# Minibinder variants against a bacterial nucleotidyltransferase

Target nucleotidyltransferase: MIDQKAAQSLENLERALKRLEEALREPESNSLVIDGTIQRFEFVIELYWKTFKRLLAIEGLEANTPREALQKAYAAHWIDDEAGWLQMLRDRNETSHIYDEAAARRIYAHIQQNFPVLKKTFLFLKKRFIN

Starting binder: RPRAARRAAGEVTLADVEADAARRVRQMDRFFEQWVDLLGLENTDGLLRRARELIAEDVAADSDEETDEEIDNRFYGTIDRIQDVIEDAYFASQ

In silico complex, binder last:
């Protein structure tokens, strides 16, 4: 039962990551690409912390917030770039308050820079928990 | 730290409290739409109604005795429950 939900989380997270990657491949001169990338990033971060929560629960650990889930995932050695992840949590919180194009493009640039961290962490989780 | 103390100190207005509640509703709506798009959900009126009931319960639970952290924790718990509802419905339909 719990393994089914964790596997489903990883599958949905993979699909969300592919959609974010596709957006990042589009020309950033298109403002719709900027907006769509930010929206897909928001969703990825929500799915990620739920995935961490479910995987931590398998190991007997509780996490009830994104910050707590991140801290415990780092302590469990599931991530090795804590600074990149902390930046992404800050960016996620800022997405609700974007009022101008300069702010949107700053967040877009951070997403672009940190996407390899998202992908690396996912591949680690998939290998650790699916294979 | 409690909203009541922060309001008495002039750090938070009633308008700020109302805006935060509205923001949480909008974030839930965006979250739900992302799930619809990701999974290709159809006939979602019932699911959306349930999600709207859960976020309304979250907003109704707001108290001046809560800290921002307590409000955030309850909101994440509500989003967690909404995700479970969506996933359970989708899994049952497969």
């Amino acid at each position: 039962m719990i393994d089914q939900k964790a596997a489903q989380s990883l599958e949905n997270l993979e699909r969300a990551l592919k959609r974010l990657e596709e957006a990042l491949r589009e020309p950033e001169s298109n403002s719709l690409v900027i907006d769509g990338t930010i929206q897909r990033f928001e969703f990825v971060i929500e799915l990620y912390w739920k995935t961490f929560k479910r995987l931590l629960a398998i190991e007997g650990l509780e996490a009830n917030t994104p910050r707590e889930a991140l801290q415990k995932a780092y302590a469990a050695h599931w991530i090795d770039d804590e600074a990149g992840w902390l930046q992404m949590l800050r960016d996620r919180n800022e997405t609700s308050h974007i009022y101008d194009e300069a702010a949107a493009r700053r967040i877009y640039a951070h997403i672009q820079q940190n996407f390899p961290v998202l992908k690396k962490t996912f591949l680690f989780l998939k290998k650790r928990f699916i294979n | 730290r409690p909203r009541a103390a922060r309001r008495a100190a002039g750090e938070v207005t009633l308008a700020d409290v109302e805006a935060d509640a509205a923001r949480r509703v909008r974030q839930m709506d965006r979250f739900f739409e992302q799930w619809v798009d990701l999974l290709g959900l159809e006939n979602t009126d019932g699911l959306l109604r349930r999600a709207r009931e859960l976020i309304a319960e979250d907003v109704a639970a707001d108290s001046d005795e809560e800290t921002d952290e307590e409000i955030d924790n309850r909101f994440y718990g509500t989003i967690d429950r909404i995700q479970d509802v969506i996933e359970d419905a989708y899994f049952a339909s497969q």

All structures and binding effects described here were computed, and experiments would be needed to confirm them.

## The ends of the interface

In the first variant, binder Arg23 was changed to Ser and Gln27 to Val. On helix 2, the arginine had rested against target Ser96 and the glutamine had hydrogen-bonded to it. Following these edits, the binder was predicted to bind about as strongly as before. Ser23 only grazed the target, but Val27 lay against Ser96, perhaps offsetting the lost bond. The starting design remained the parent, the basis for further edits.

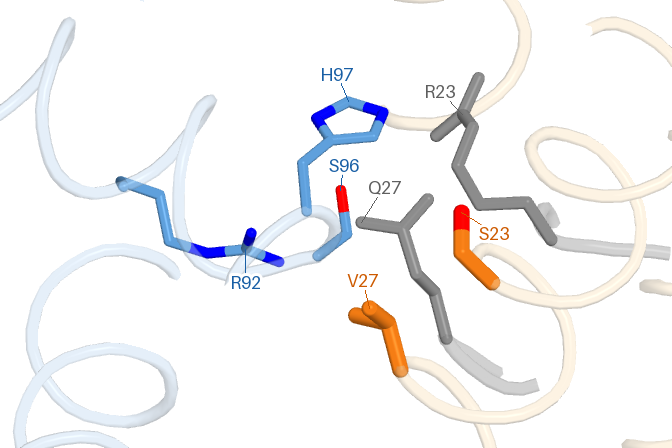
Arg23 to Ser and Gln27 to Val near target Arg92, Ser96 and His97, with old side chains gray, new ones orange and target residues blue. These views use one predicted model apiece and draw its polar contacts as dashes; the discussion ignores those that don't recur across predictions.

Arg23 to Tyr, Asn73 to Ser and Glu87 to His altered residues that had touched target Ser96, Thr65 and Gln8, respectively; Glu87 also had a salt bridge to target Arg54. Swapping these in gave a weaker predicted binder. Tyr23 still met Ser96 and Ser73 made little contact, while His87 hydrogen-bonded to target Asn12 instead of pairing with Arg54. Binder contacts with target Lys50 also thinned, suggesting a disturbed fit along helix 4.

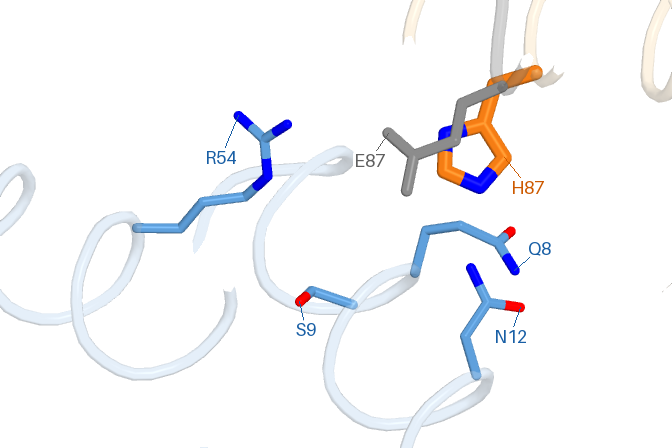
Glu87 to His, with target Gln8, Asn12 and Arg54.

Leu39 to Met was paired with Phe91 to Gln. The leucine had skimmed target Asn12 and Arg15, and the phenylalanine had leaned on target Gln4. In this variant, the modelled interaction was essentially unaffected. Met39 stayed peripheral and Gln91 only brushed target Lys5, so the aromatic contact probably contributed little.

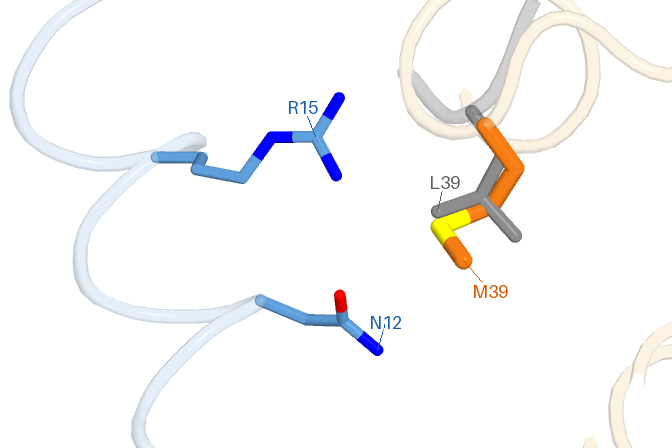
Leu39 to Met, with target Asn12 and Arg15.

## The acidic face of helix 4 and its neighbours

Asp84 to Trp replaced a residue salt-bridged to target Lys5, Lys50 and Arg54, while Tyr90 to Asn replaced one that scarcely reached target Arg15. Following these edits, predicted binding was about as strong as the parent's. Trp84 lay against Lys5, and Asn90 had no lasting contact. Packing of the indole ring may have compensated for the lost charge pairs.

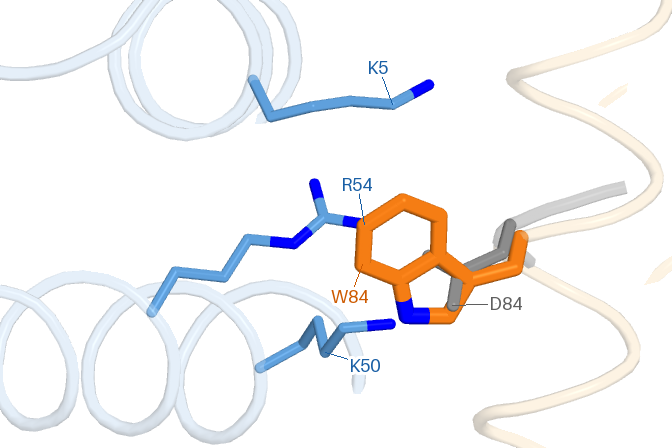
Asp84 to Trp, with target Lys5, Lys50 and Arg54.

The next variant combined Leu39 to Thr, Glu87 to Tyr and Phe91 to His. Leu39 had been marginal, Glu87 had met target Gln8 and Arg54, and Phe91 had touched target Gln4. With these swapped in, the binder ended up weaker in the prediction. Tyr87 hydrogen-bonded to target Asn12, while binder Trp35 lost contact with target Asn12 and Leu47. A ring at position 87 may have disturbed nearby packing, although that edit was not isolated.

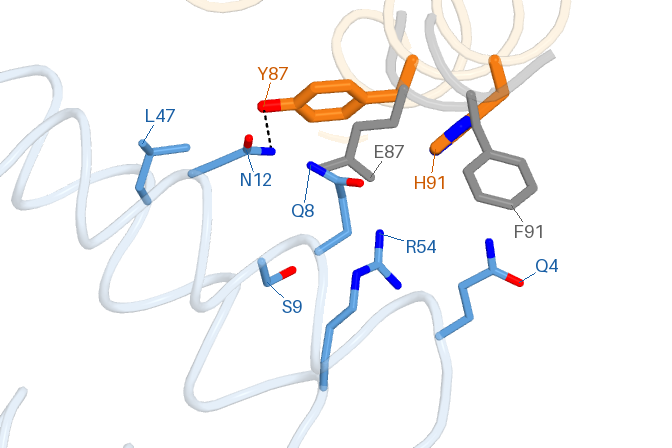
Glu87 to Tyr and Phe91 to His, with target Gln4, Gln8, Asn12 and Arg54.

Ile79 to Lys changed a residue barely within reach of target Glu46, and Asp84 to Glu lengthened the acid facing target Lys5, Lys50 and Arg54. Under these edits, the computed interaction was little changed. Glu84 kept those salt bridges. Lys79 paired with Glu46 but also approached target Arg92, so attraction and repulsion may have cancelled.

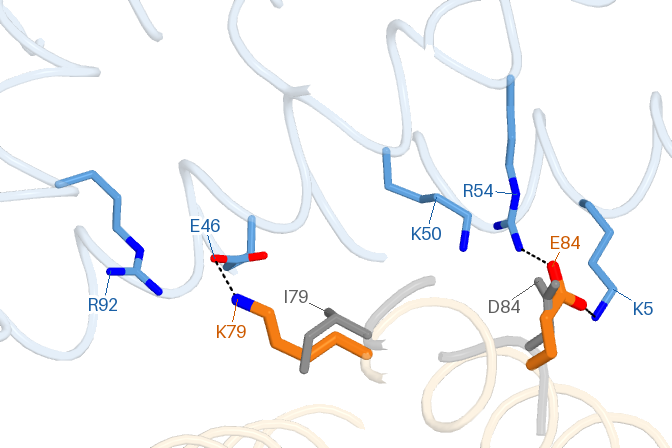
Ile79 to Lys and Asp84 to Glu, with target Lys5, Glu46, Lys50, Arg54 and Arg92.

Trp35 to Lys was combined with Asp84 to Trp. Binder Trp35 had covered target Asn12, Phe43 and Leu47, and Asp84 had faced the target's basic cluster. Following these edits, the binder was predicted to bind far more weakly, and it could not be placed reliably. Because Trp84 had been tolerated earlier, the likelier cause was a charged lysine on a largely hydrophobic patch.

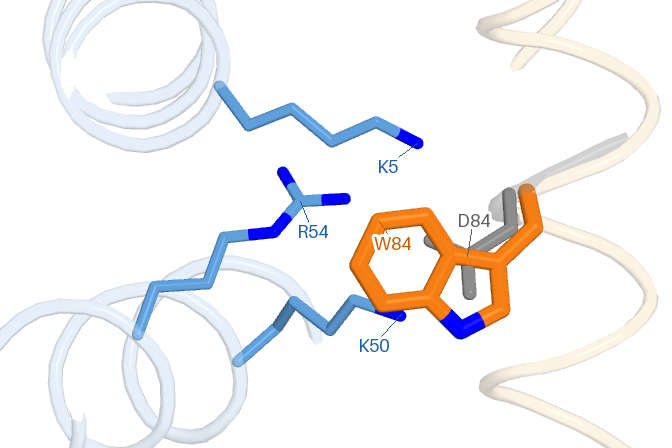
Asp84 to Trp, with the variant laid onto the parent's pose beside target Lys5, Lys50 and Arg54.

## Around target Phe43 and Trp49

Leu38 to Ile came with Asn73 to Gly. The leucine had nestled among target Asn12, Arg15, Ala16 and Phe43, with a backbone hydrogen bond to Arg15, and the asparagine had touched target Thr65. Swapping these in left predicted binding much like the parent's. Ile38 met target Arg19 and Phe43, while Gly73 made no steady contact. Keeping Phe43 covered may have been sufficient.

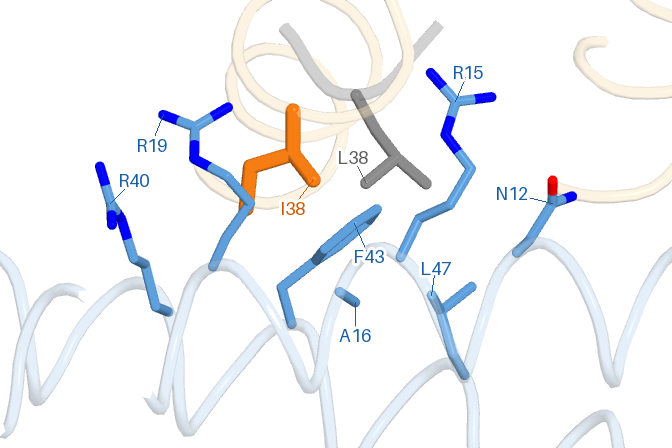
Leu38 to Ile, with target Asn12, Arg15, Ala16, Arg19 and Phe43.

Tyr76 to Leu removed a ring that had rested on target Trp49 and Pro66. It was accompanied by Asp84 to Trp at the basic cluster and Tyr90 to Asp near target Arg15. In this variant, the predicted interaction was about the same. Leu76 touched target Thr65, and binder Glu87 gained a salt bridge to target Lys5, possibly making up for some of the lost contacts.

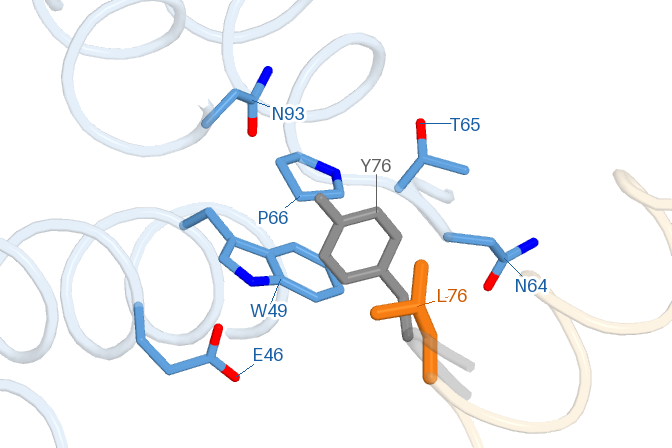
Tyr76 to Leu, with target Trp49, Thr65 and Pro66.

Leu38 to Thr and Tyr76 to Gln put smaller polar side chains where the parent had contacted target Phe43 and Trp49, respectively. Following these edits, the binder was expected to bind about as strongly as before. Gln76 made only glancing contact, but Thr38 stayed against Phe43 and hydrogen-bonded to target Arg19. Its methyl and hydroxyl groups plausibly suited this border between nonpolar and charged surface.

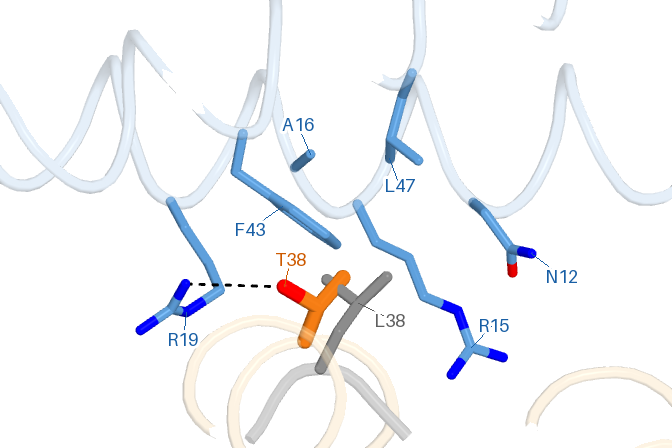
Leu38 to Thr, with target Arg15, Ala16, Arg19 and Phe43.

Gln34 to Phe, Asp37 to Met and Asp80 to His were made together. Gln34 had lain against target Phe43, Asp37 had grazed target Arg19, and Asp80 had formed salt bridges with target Lys50 and Lys53. These swaps produced a far weaker predicted binder with no dependable bound arrangement. Losing the acid between the lysines was one plausible cause, and crowding by Phe34 another.

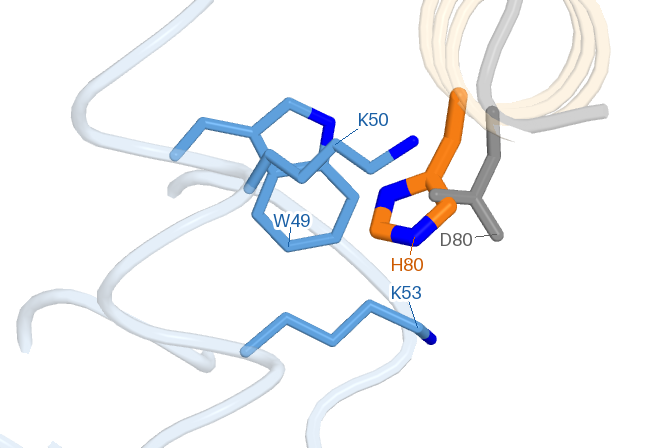
Asp80 to His, with target Trp49, Lys50 and Lys53.

## The periphery and the central contacts

Ala4 to Arg, on helix 1, and Asp20 to Ala, on helix 2, changed residues with no persistent target contact. Under these edits, interaction with the target was predicted to be favoured, and the variant became the parent. Neither new residue made steady contact, so the gain had no direct explanation. Elsewhere, binder Gln34 hydrogen-bonded to the backbone of target Gln39 and binder Tyr76 to target Asn93, suggesting a subtle change in seating.

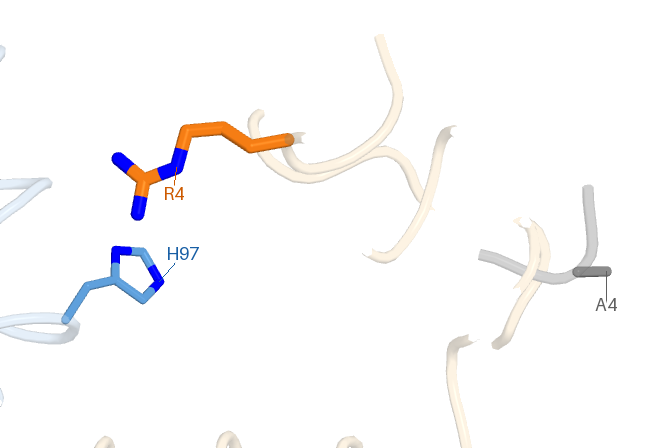
Ala4 to Arg, with target His97 and the old binder laid onto the new pose.

Arg3 to Phe changed another residue outside the interface, while Phe31 to Leu removed a ring lying on target Phe43 and Glu46. Following these edits, computed binding roughly matched that of the new parent. Phe3 stayed out of contact, and Leu31 kept the ring's partners and added target Glu42. An aliphatic side chain apparently served as well as an aromatic one.

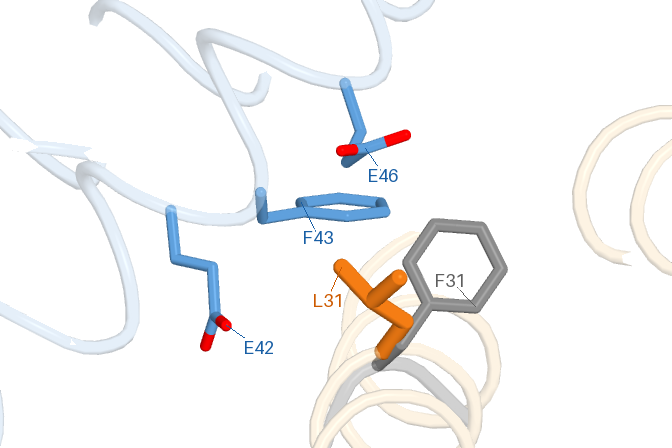
Phe31 to Leu, with target Glu42, Phe43 and Glu46.

Arg30 to Lys, Asp80 to Glu and Glu87 to Arg all altered salt bridges: Arg30 had paired with target Glu42, Asp80 with target Lys50 and Lys53, and Glu87 with target Arg54. With these swapped in, predicted binding was far weaker, and no trustworthy complex emerged. Arg87 may have been repelled by Arg54, or the charge-conserving edits may have spoiled the geometry of their pairs.

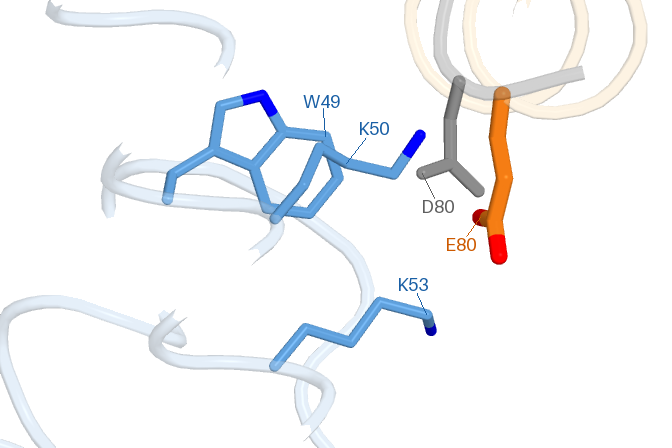
Asp80 to Glu, with target Trp49, Lys50 and Lys53.

Glu87 to Ser removed an acid paired with target Arg54, and Phe91 to Ile replaced a ring that now spanned target Gln4, Lys5 and Gln8. In this variant, the modelled interaction was largely unaffected. Ser87 hardly reached the target, and Ile91 retained Gln4. The salt bridge thus seemed dispensable, suggesting that earlier losses involving position 87 reflected bulk, positive charge or accompanying edits.

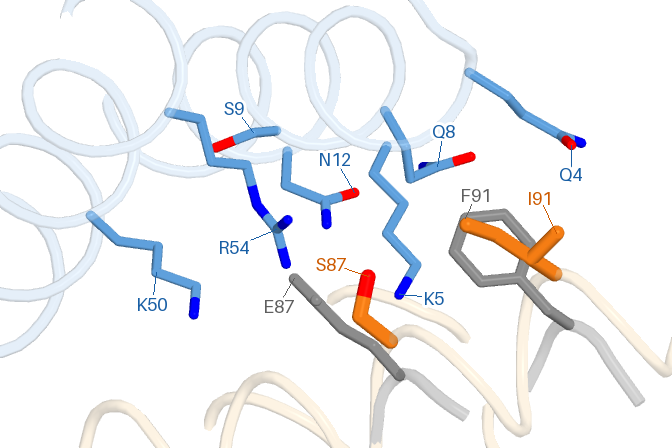
Glu87 to Ser and Phe91 to Ile, with target Gln4, Lys5, Gln8 and Arg54.

Trp35 to Leu was paired with Phe91 to Asn. The tryptophan had covered target Asn12, Phe43 and Leu47, and the phenylalanine target Gln4, Lys5 and Gln8. Following these edits, the binder was predicted to bind more strongly, and both were carried forward. Leu35 kept only Phe43, and Asn91 made little contact. Further away, binder Glu69 paired with target Arg67, and binder Phe75 met target Glu46 and Arg92. The smaller side chains may have let the helices settle differently, though neither edit was tested alone.

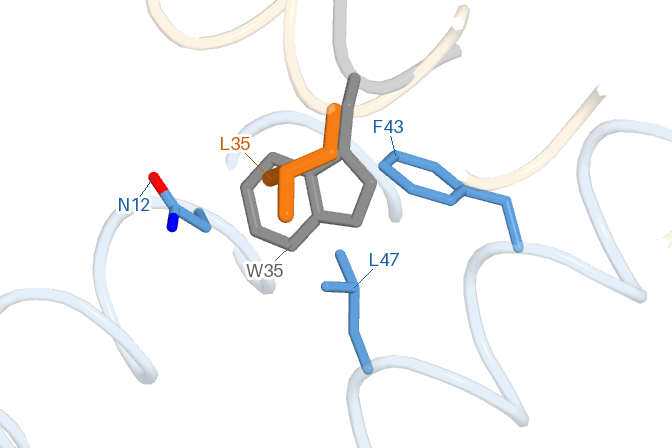
Trp35 to Leu, with target Asn12, Phe43 and Leu47.

## Around target Asn93 to Tyr99

Arg23 to Val and Arg30 to His shortened basic side chains on helix 2. Arg23 had touched target Ser96 and hydrogen-bonded to the backbone of target Thr95, while Arg30 had met target Gln39 and Glu42. Swapping these in gave a weaker predicted binder. Val23 retained only Ser96, and His30 hydrogen-bonded to Gln39 without bridging to Glu42. The reach and charge of either arginine may have been missed.

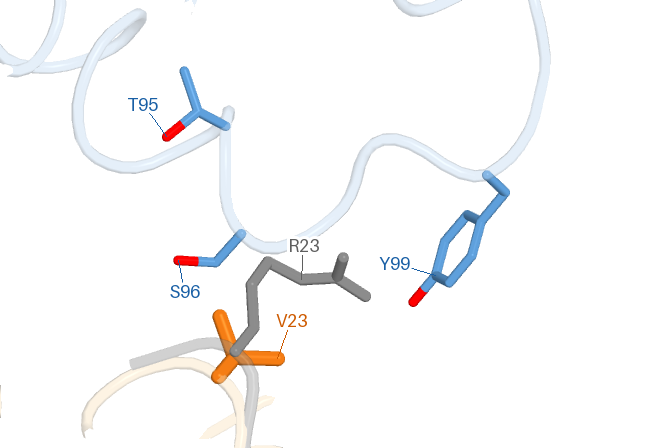
Arg23 to Val, with target Thr95, Ser96 and Tyr99.

Another variant combined Arg23 to Ala, Leu35 to Tyr and Asp72 to Glu. Arg23 had bonded to target Thr95, Leu35 had touched target Phe43, and Asp72 had met target Asn93 and hydrogen-bonded to target His97. Under these edits, the computed interaction was disfavoured. Tyr35 bonded to target Asn12, and Glu72 to target Arg67 and Asn93. However, the His97 contact vanished, as did hydrogen bonds from binder positions 23 and 27 to the Thr95 backbone, and these losses may have outweighed the gains.

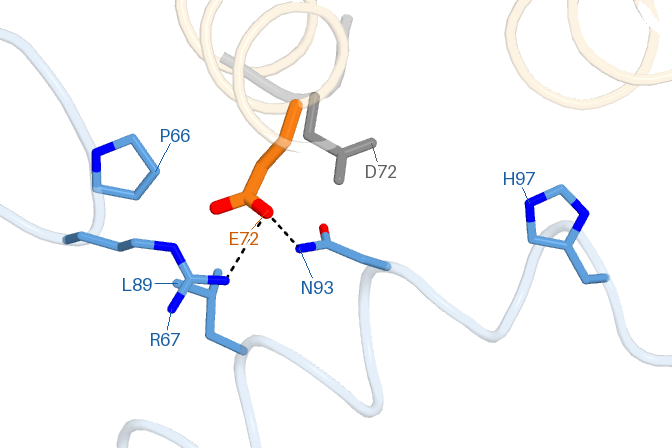
Asp72 to Glu, with target Arg67, Asn93 and His97.

Pro2 to Arg and Arg26 to Ala, both at positions without steady contact, accompanied Tyr76 to His. The tyrosine had lain against target Trp49, Pro66 and Leu89 and hydrogen-bonded to target Asn93. Following these edits, the binder was predicted to bind more strongly, and all were kept. His76 retained Trp49, Pro66 and Asn93 and added a hydrogen bond to target Glu46, while binder Arg23 reached target Ile98. A compact polar ring plausibly suited this mixed surface, but the other edits could have contributed indirectly.

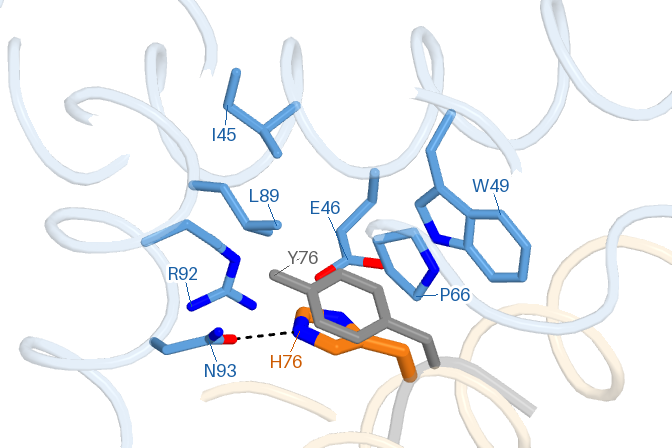
Tyr76 to His, with target Glu46, Trp49, Pro66 and Asn93.

## The whole interface

The best design carried Pro2 to Arg, Ala4 to Arg, Asp20 to Ala, Arg26 to Ala, Trp35 to Leu, Tyr76 to His and Phe91 to Asn. Its predicted binding was far stronger than that of the starting binder.

Final binder: RRRRARRAAGEVTLADVEAAAARRVAQMDRFFEQLVDLLGLENTDGLLRRARELIAEDVAADSDEETDEEIDNRFHGTIDRIQDVIEDAYNASQ

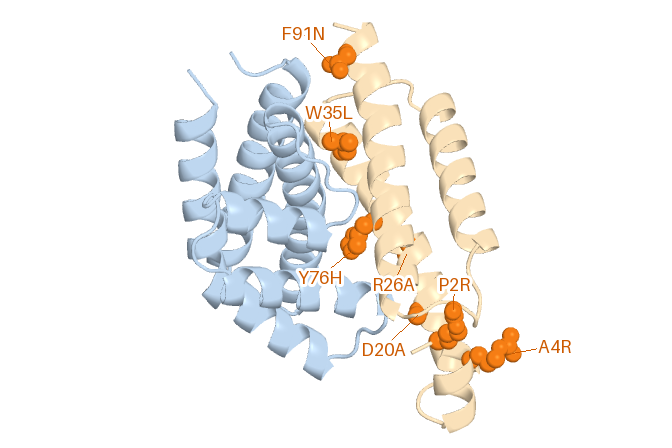
The final complex, with the target pale blue, the binder pale orange and side chains that differ from the start as orange spheres.

On binder helix 2, the predictions favoured uncharged, mostly hydrophobic cover for target Phe43: Phe or Leu at 31, Leu at 35, and Leu, Ile or Thr at 38. They also favoured keeping Arg23 by the backbone of target Thr95 and Arg30 opposite target Glu42. On helix 4, they favoured Asp72 beside target His97, a polar ring at 76 between target Glu46, Trp49 and Asn93, and Asp80 facing target Lys50 and Lys53. Binder positions 73, 84, 90 and 91 each tolerated substantial change.

The changes to avoid, judging by the predictions, were lysine at 35, a ring or positive charge at 87, and replacement of Arg30 or Asp80. Because every variant combined edits, these preferences remained inferences about the individual positions.